The target is a prefoldin subunit 5-like protein from Parasitengona.

Target sequence: MASKTKKTEIAPEMSLQQLSIAKQQFDQEIELLANSVQQLQAARSKYEDSEECVTSQKSISMNTELLVPLTGSMYVLGRVKDANTFIVDIGAGYFVEKNGKDATDYFKRKVKFLNEKIEKYAKLLQEKVHMREKIMMALSETSLH

Starting minibinder: MRLVRLRAFEKDGKYYLRLYLRNDGGPNIVIVITIEFPEPPDDINISLEEFARRFEEFVRRLQ

Structure prediction before any mutation:
């Protein structure tokens, strides 16, 4: 009795009440994990949008000319001398100036890190959903007859 | 795109405007564009400050 190990499987004959409590606990865990995945996906999307922003800016060539109205009928010709400079929020209230390549590399690293975290949390979420499915099947069997 | 800052400076007799642009509700990135302007026509004497103010007004109308 006292020597029973923690490696023993949970008894498959859990009462209806025990199964209901377990299901509720899994419901809460699943909600928290799903919210975490959603937050990570939103963060990834922002970094992906940042990378696309840099890429779109590269299509604007240096020495592009534009006519700027100075008065109602007078224009001044301007020329783009630099469009490869970006200010990037790197966290903790710090902002760093980066050229396009360095900014792209930074955002790619952030996306890669987030992909790894999303994959980890999504696998855990799937495991919790699978465990809840087993509890729901047991609940269905117990309520028969 | 939203203009969040405009800096003006003069170098070698030319006016320069540096635009800081950011997407509303978008990524945490500021695009920095530097534009060179030749001297204005001789019959118009506009200070760097007035030039920057008129340029900022023009950019806001493009929003």

All structures and binding effects here are computational predictions, and none comes from an experiment.

Is I33M/I46F enhancing, neutral or detrimental for affinity? Neutral, by prediction. The binder's Ile33, on its third strand, only grazes the target, while the longer methionine reaches target Ile60, Val80 and Ala83. In a binder loop, Phe46 settles against target Leu70, which isoleucine hardly reached. The extra contact brings no clear gain, so the starting design remains the current lead.

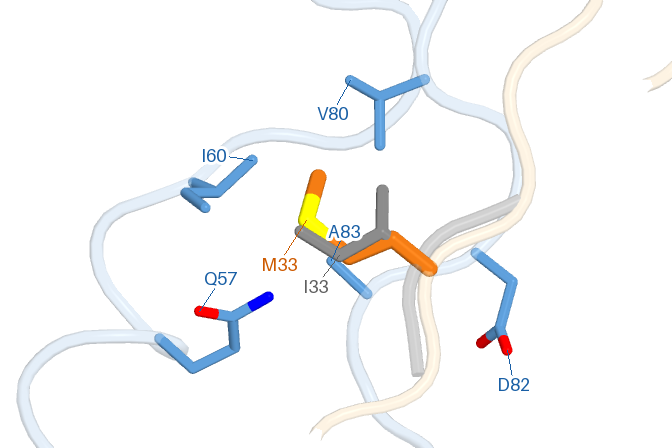
I33M near target Ile60, Val80 and Ala83, with the old side chain gray, the new one orange and target residues blue. Each close-up shows one of several predicted models, with close polar atoms joined by dashes; a bond that most other predictions lack is treated as absent in the text.

Does I29A/V32I/I35G/R54Y raise binding? No, it is predicted to lower it. On the binder's third strand, Ala29 keeps target Phe107 but loses Phe86, and Gly35 gives up isoleucine's packing against target Leu66 and Gly78. Ile32 preserves valine's contacts, and Tyr54 in the binder's helix adds target Thr71 to Leu70. Stripping back the hydrophobic side chains at 29 and 35 is the likely cost, though neither is tested alone.

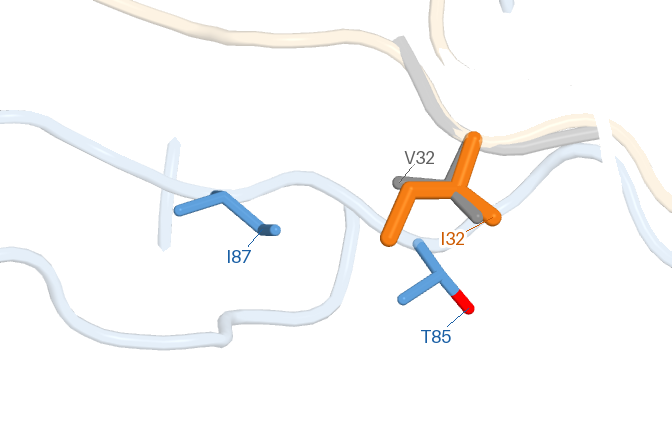
V32I beside target Thr85 and Ile87.

Would Y16L/V32I/I33Q/F37Y be preferred over the current lead? No, the two are expected to bind about equally. Binder position 16 makes no lasting contact either way, Ile32 behaves like valine, and Gln33 rests on target Ala83. Tyr37 covers the same target patch as phenylalanine: Val68, Val76, Leu77 and Gly78. There seems to be room for its hydroxyl.

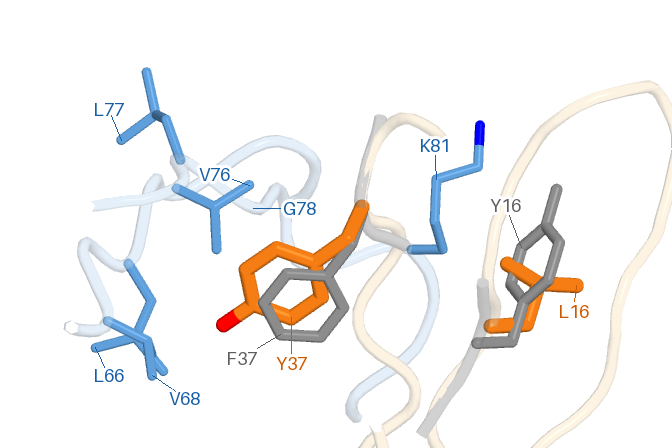
F37Y and Y16L, with target residues including Val68, Val76 and Lys81.

Does Y16F/I29G/E36Y/I46Q sacrifice binding strength? Yes, predicted strength falls sharply. Binder Gly29 has no side chain to offer target Phe86 and Phe107, and glycine also tends to destabilize strands. Binder Tyr36 keeps its backbone hydrogen bond with target Arg79 but loses glutamate's charge and its contact with target Lys81, which binder Phe16 now touches. Gln46 stays clear of the target. The losses at 29 and 36 are both plausible causes.

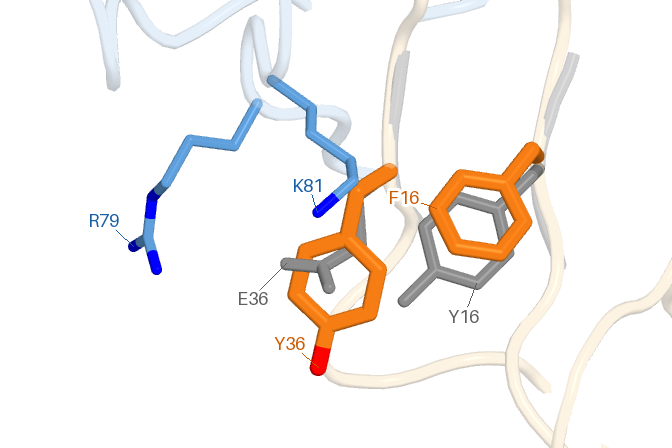
E36Y and Y16F with target Arg79 and Lys81.

What happens to binding with P27L/V32I? It likely stays put. In the loop before the binder's third strand, Pro27 touches target Asp49 and Ser50, and leucine keeps only Asp49. Binder Ile32 retains the backbone hydrogen bond with target Thr85 and the packing against Thr85 and Ile87. Valine and isoleucine both branch close to the backbone and suit strands, which may make them interchangeable here.

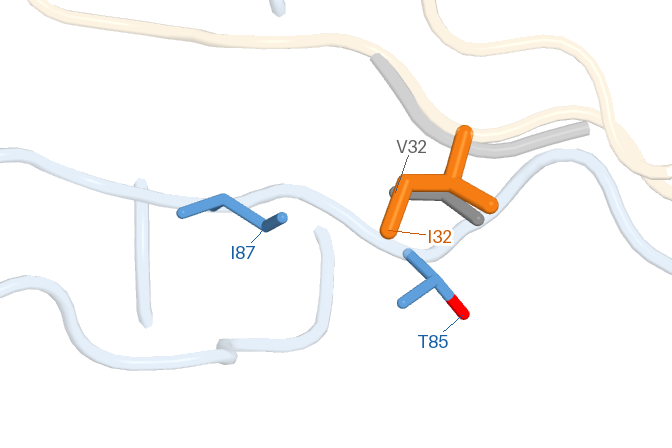
V32I with target Thr85 and Ile87.

How does I44F/F58L affect affinity? The computed effect is neutral. The binder's loop residue Ile44 lies against target Met74, a contact that phenylalanine drops. In the binder's helix, Phe58 packs against target Val68 and Pro69, whereas leucine only brushes them. Neither contact appears essential in its original form.

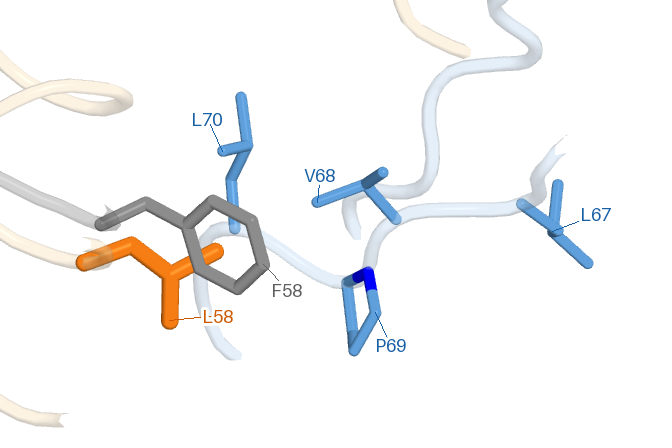
F58L near target Val68, Pro69 and Leu70.

Does V4I/V30I raise binding? No, predicted binding is flat. Position 4, on the binder's first strand, is out of contact before and after. Binder Ile30 keeps valine's backbone hydrogen bond with target Ile87 and adds side-chain packing against it, apparently too little to matter.

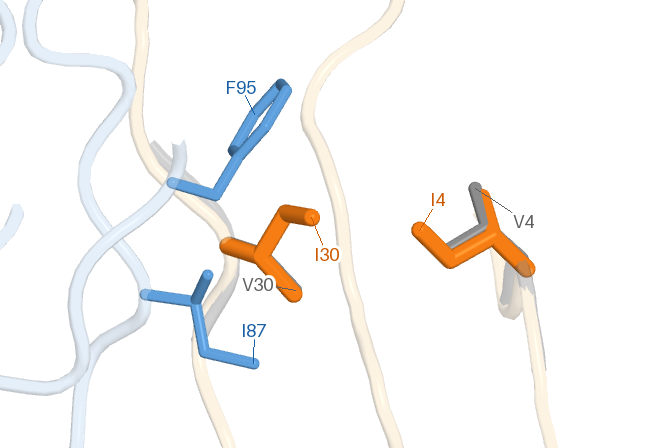
V30I and V4I, with target Ile87 and Phe95.

Would V32A/I33H/F37W/R61D engage the target better than the current lead? No, the lead is predicted to bind better. Binder Ala32 no longer reaches target Ile87, and Trp37 holds only Val76 of the target patch that phenylalanine covered, suggesting its larger ring fits poorly. Binder His33 gains a hydrogen bond to target Gln57, while position 61 stays out of contact. The binder's Phe51 and Phe58 also lose packing, so the cost may be spread widely.

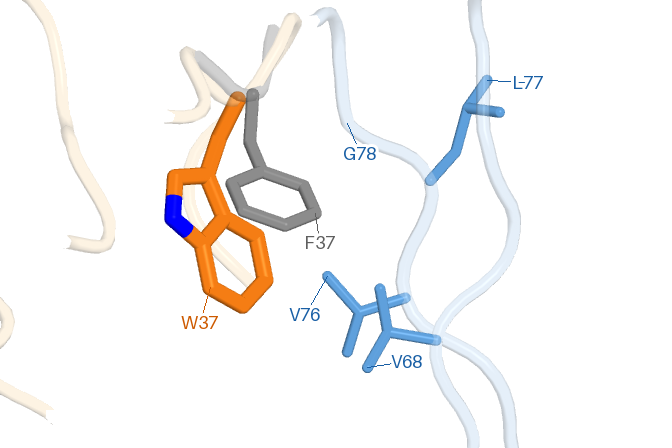
F37W beside target Val68, Val76, Leu77 and Gly78.

Does P41E/I44M cost binding strength? No, modelled strength is preserved. Both binder loop positions originally touch target Met74. Glu41 lets go, while Met44 maintains the hydrophobic contact. Together with the I44F variant, this suggests that the loop's hold on Met74 contributes little.

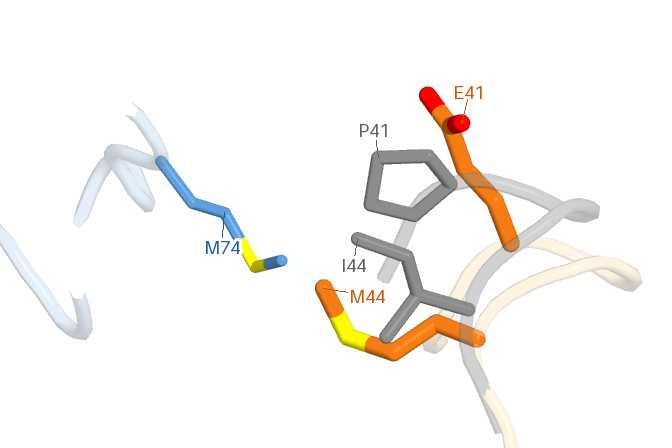
I44M and P41E near target Met74.

What happens to binding with P27E/I29V/V30I/T34V? It likely goes up. Binder Glu27 leaves proline's partners, target Asp49 and Ser50, for Lys46, whose positive charge suits it. Binder Val29 keeps target Phe86 and Phe107 and adds Ser50, while the neighboring Asn28 gains a hydrogen bond to Ser50 and packing against Phe107. Binder Ile30 and Val34 retain their backbone bonds, and Val34 now also packs against target Asp82. A better-seated loop and strand could explain the gain, though no single replacement can be credited. This variant becomes the current lead.

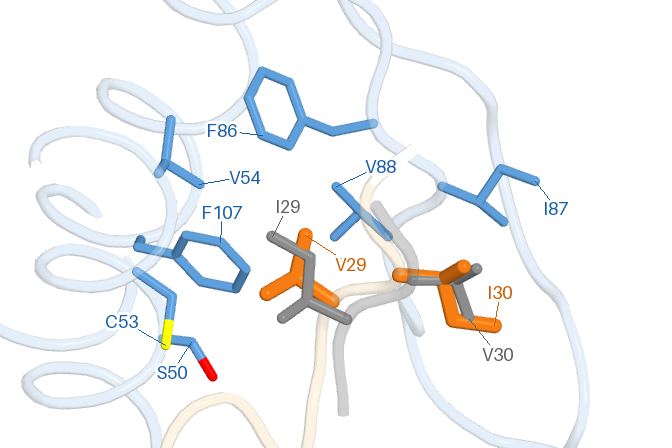
I29V and V30I among target residues including Ser50, Phe86, Ile87 and Phe107.

Does E27R/I35T/E36D/I46S enhance affinity, leave it alone or harm it? The predicted effect is harmful. Binder Arg27 loses target Lys46, as might be expected of like charges. The smaller, more polar Thr35 loses target Leu66, and the binder's Phe37, Phe51 and Phe55 each shed some packing. Ser46, like isoleucine, has no stable contact. Binder Asp36 forms a salt bridge with target Arg79, but this apparently cannot offset the losses.

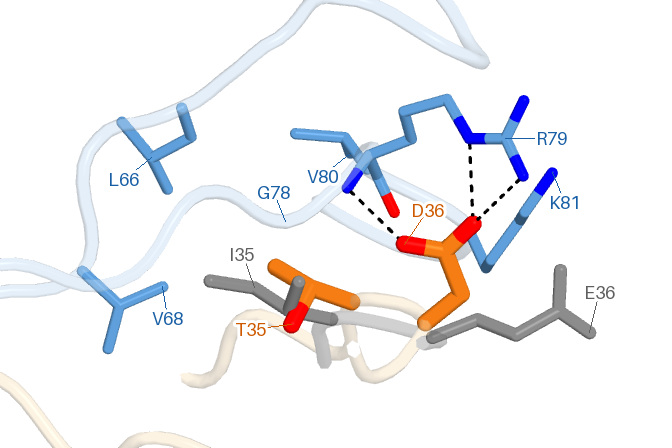
E36D and I35T with target residues including Leu66, Arg79 and Lys81.

Does V32I/V34A/E36Q/F58A raise binding? No, computed binding drops. The binder's Ile32, Ala34 and Gln36 keep their predecessors' contacts, although Gln36 lacks a negative charge to complement target Arg79 and Lys81. Binder Ala58 loses target Val68 and scarcely reaches Pro69. Since leucine was tolerated at 58 with only light contact, alanine may simply be too small, or the cause may lie in the lost charge or alanine's weaker preference for strands at 34.

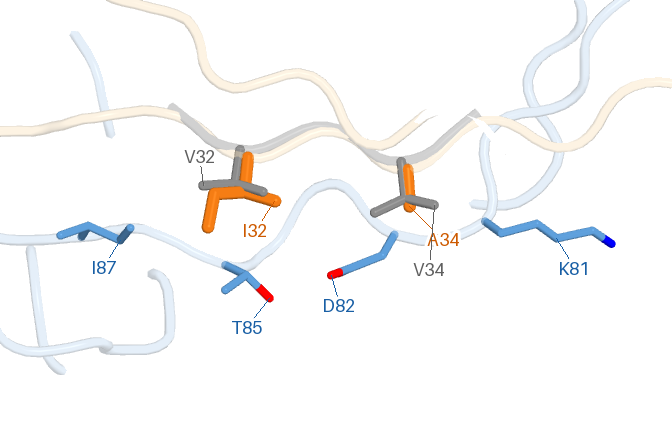
V32I and V34A with target Lys81, Asp82, Thr85 and Ile87.

Would N23Q/I35D/E36H/D43E be preferred over the current lead? No, the lead is predicted to bind far better. The variant finds no reliable binding arrangement, so its contacts are unknown. In the lead, binder Asn23 touches target Cys53, Asp43 skims Met74, Ile35 packs against Leu66, and Glu36 lies along Arg79 and Lys81. Aspartate at 35 would put a charge on a hydrophobic surface, while histidine at 36 removes a well-placed one. Either could be disruptive.

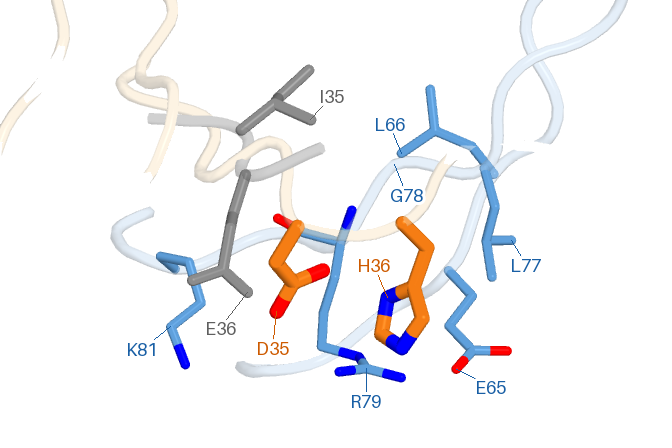
I35D and E36H laid onto the current lead's pose, near target Leu66, Arg79 and Lys81.

Does G26A/I35L sacrifice binding strength? No, predicted strength improves. The binder's Gly26 barely meets the target helix, whereas alanine's methyl group packs against Ser50 and Cys53. Binder Leu35 keeps target Leu66 and trades Gly78 and Arg79 for Val80, a more hydrophobic partner. The binder's Val29 and Ile31 also pick up target Cys53. Snugger packing at either site, or both, may be responsible, and the pair is carried forward in the new current lead.

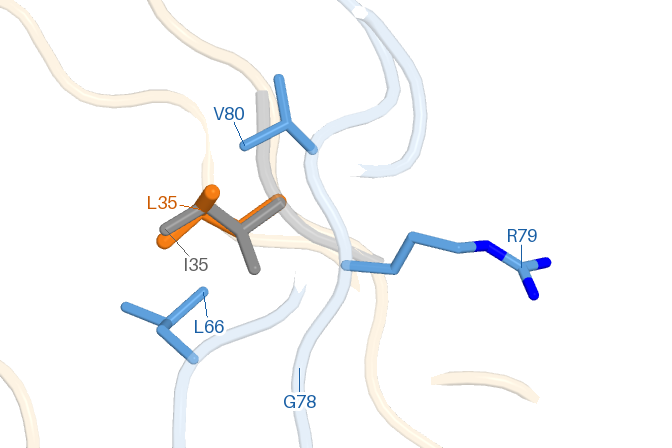
I35L among target Leu66, Gly78, Arg79 and Val80.

What happens to binding with E27S/V29W/I31L/P38V? It likely goes down steeply. Binder Ser27 loses the salt bridge that glutamate makes with target Lys46. Binder Trp29 adds target Val54 and Val88, but Leu31 loses Cys53 and Gln57, and Ala26 comes away from the target helix. Binder Val38 trades proline's contact with target Val76 for new ones, including a backbone bond with Leu77. One reading is that tryptophan touches more of the target while wedging its own neighbors away.

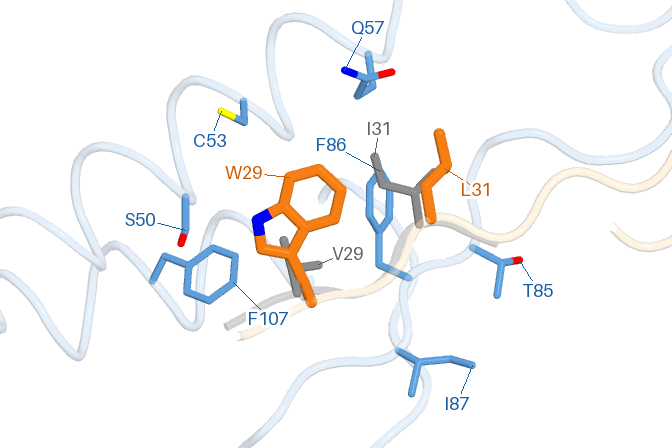
V29W and I31L with target residues including Cys53, Gln57, Phe86 and Phe107.

What is the effect of I33M/Q63L on affinity? It is predicted to be neutral. Binder Ile33 only skims target Asp82, while methionine again reaches target Ile60 and Val80. Position 63, at the binder's end, stays out of contact. As before, filling the space around 33 earns no clear benefit.

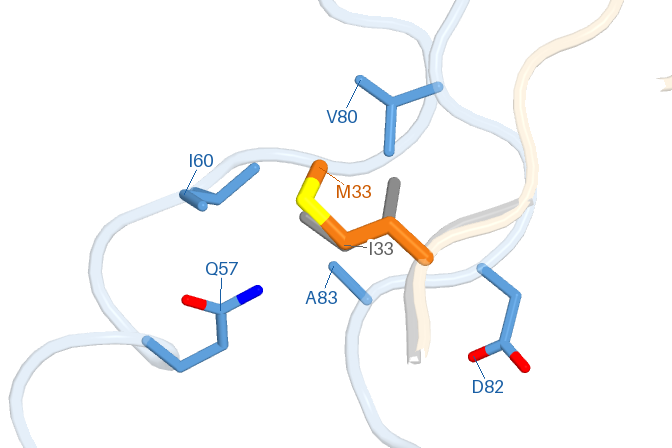
I33M near target Ile60, Val80 and Asp82.

Does G25A/F51Q raise binding? No, it is expected to lower it. Binder Ala25, like glycine, has only a glancing contact with the target. In the binder's helix, Phe51 packs against target Leu70 and Val76, while polar glutamine loses Val76 and hardly reaches Leu70. Binder Asn28 also loses its hydrogen bond to target Ser50. The missing aromatic ring is the likelier cause, though alanine could also strain the loop.

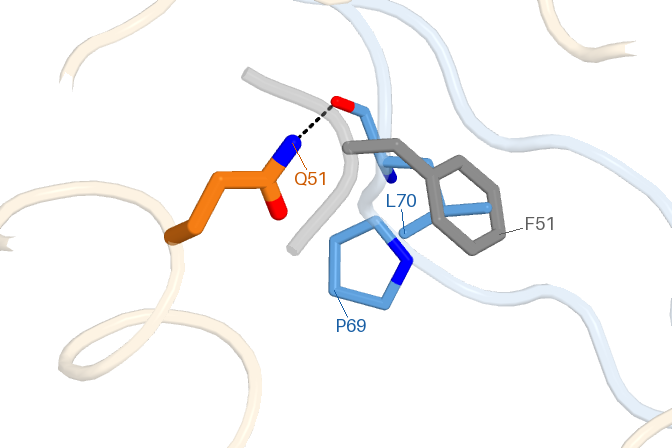
F51Q near target Pro69 and Leu70, with the current lead laid onto the variant's pose.

The best design overall carries G26A/P27E/I29V/V30I/T34V/I35L and is predicted to bind better than the starting design, with a confidently modelled interface.

Final sequence: MRLVRLRAFEKDGKYYLRLYLRNDGAENVIIVIVLEFPEPPDDINISLEEFARRFEEFVRRLQ

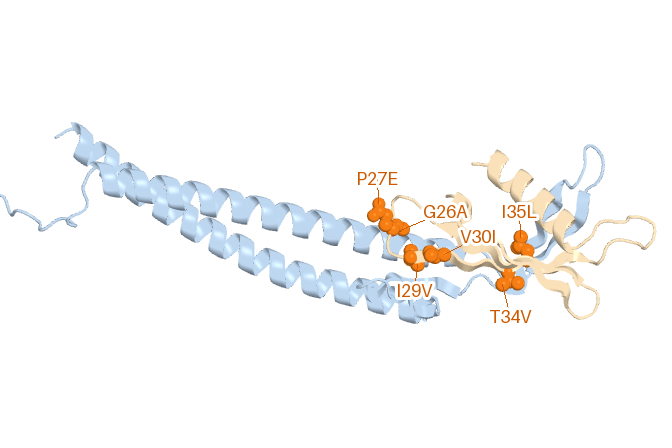
The whole final complex, with the target pale blue, the binder pale orange and side chains that differ from the start as orange spheres.

The predictions favor a binder that lays a strand alongside the target's own, with backbone hydrogen bonds from binder positions 30, 32, 34 and 36 to target Ile87, Thr85, Asp82, Lys81 and Arg79. Valine or isoleucine suits the first three. Between them, they favor medium-sized hydrophobic side chains: Val29 against target Phe86 and Phe107, Ile31 against Cys53, Gln57 and Phe86, and Leu35 against Leu66 and Val80.

At one end of this strand, the favored binder has alanine at 26 against the target helix and glutamate at 27 facing target Lys46. At the other, Glu36 pairs with target Arg79, and phenylalanine or tyrosine at 37 covers target Val68 and Val76. The binder's Phe51, Phe55 and Phe58 extend that hydrophobic cover over target Val68, Pro69, Leu70 and Val76, with leucine tolerated at 58. Binder positions 33, 41 and 44 appear forgiving.

The predictions disfavor variants with glycine, alanine or tryptophan at binder position 29, glycine or polar residues at 35, tryptophan at 37, glutamine at 51, alanine at 58, or a lost negative charge at 27 or 36. Each of these came with other replacements, so the individual blame remains an inference.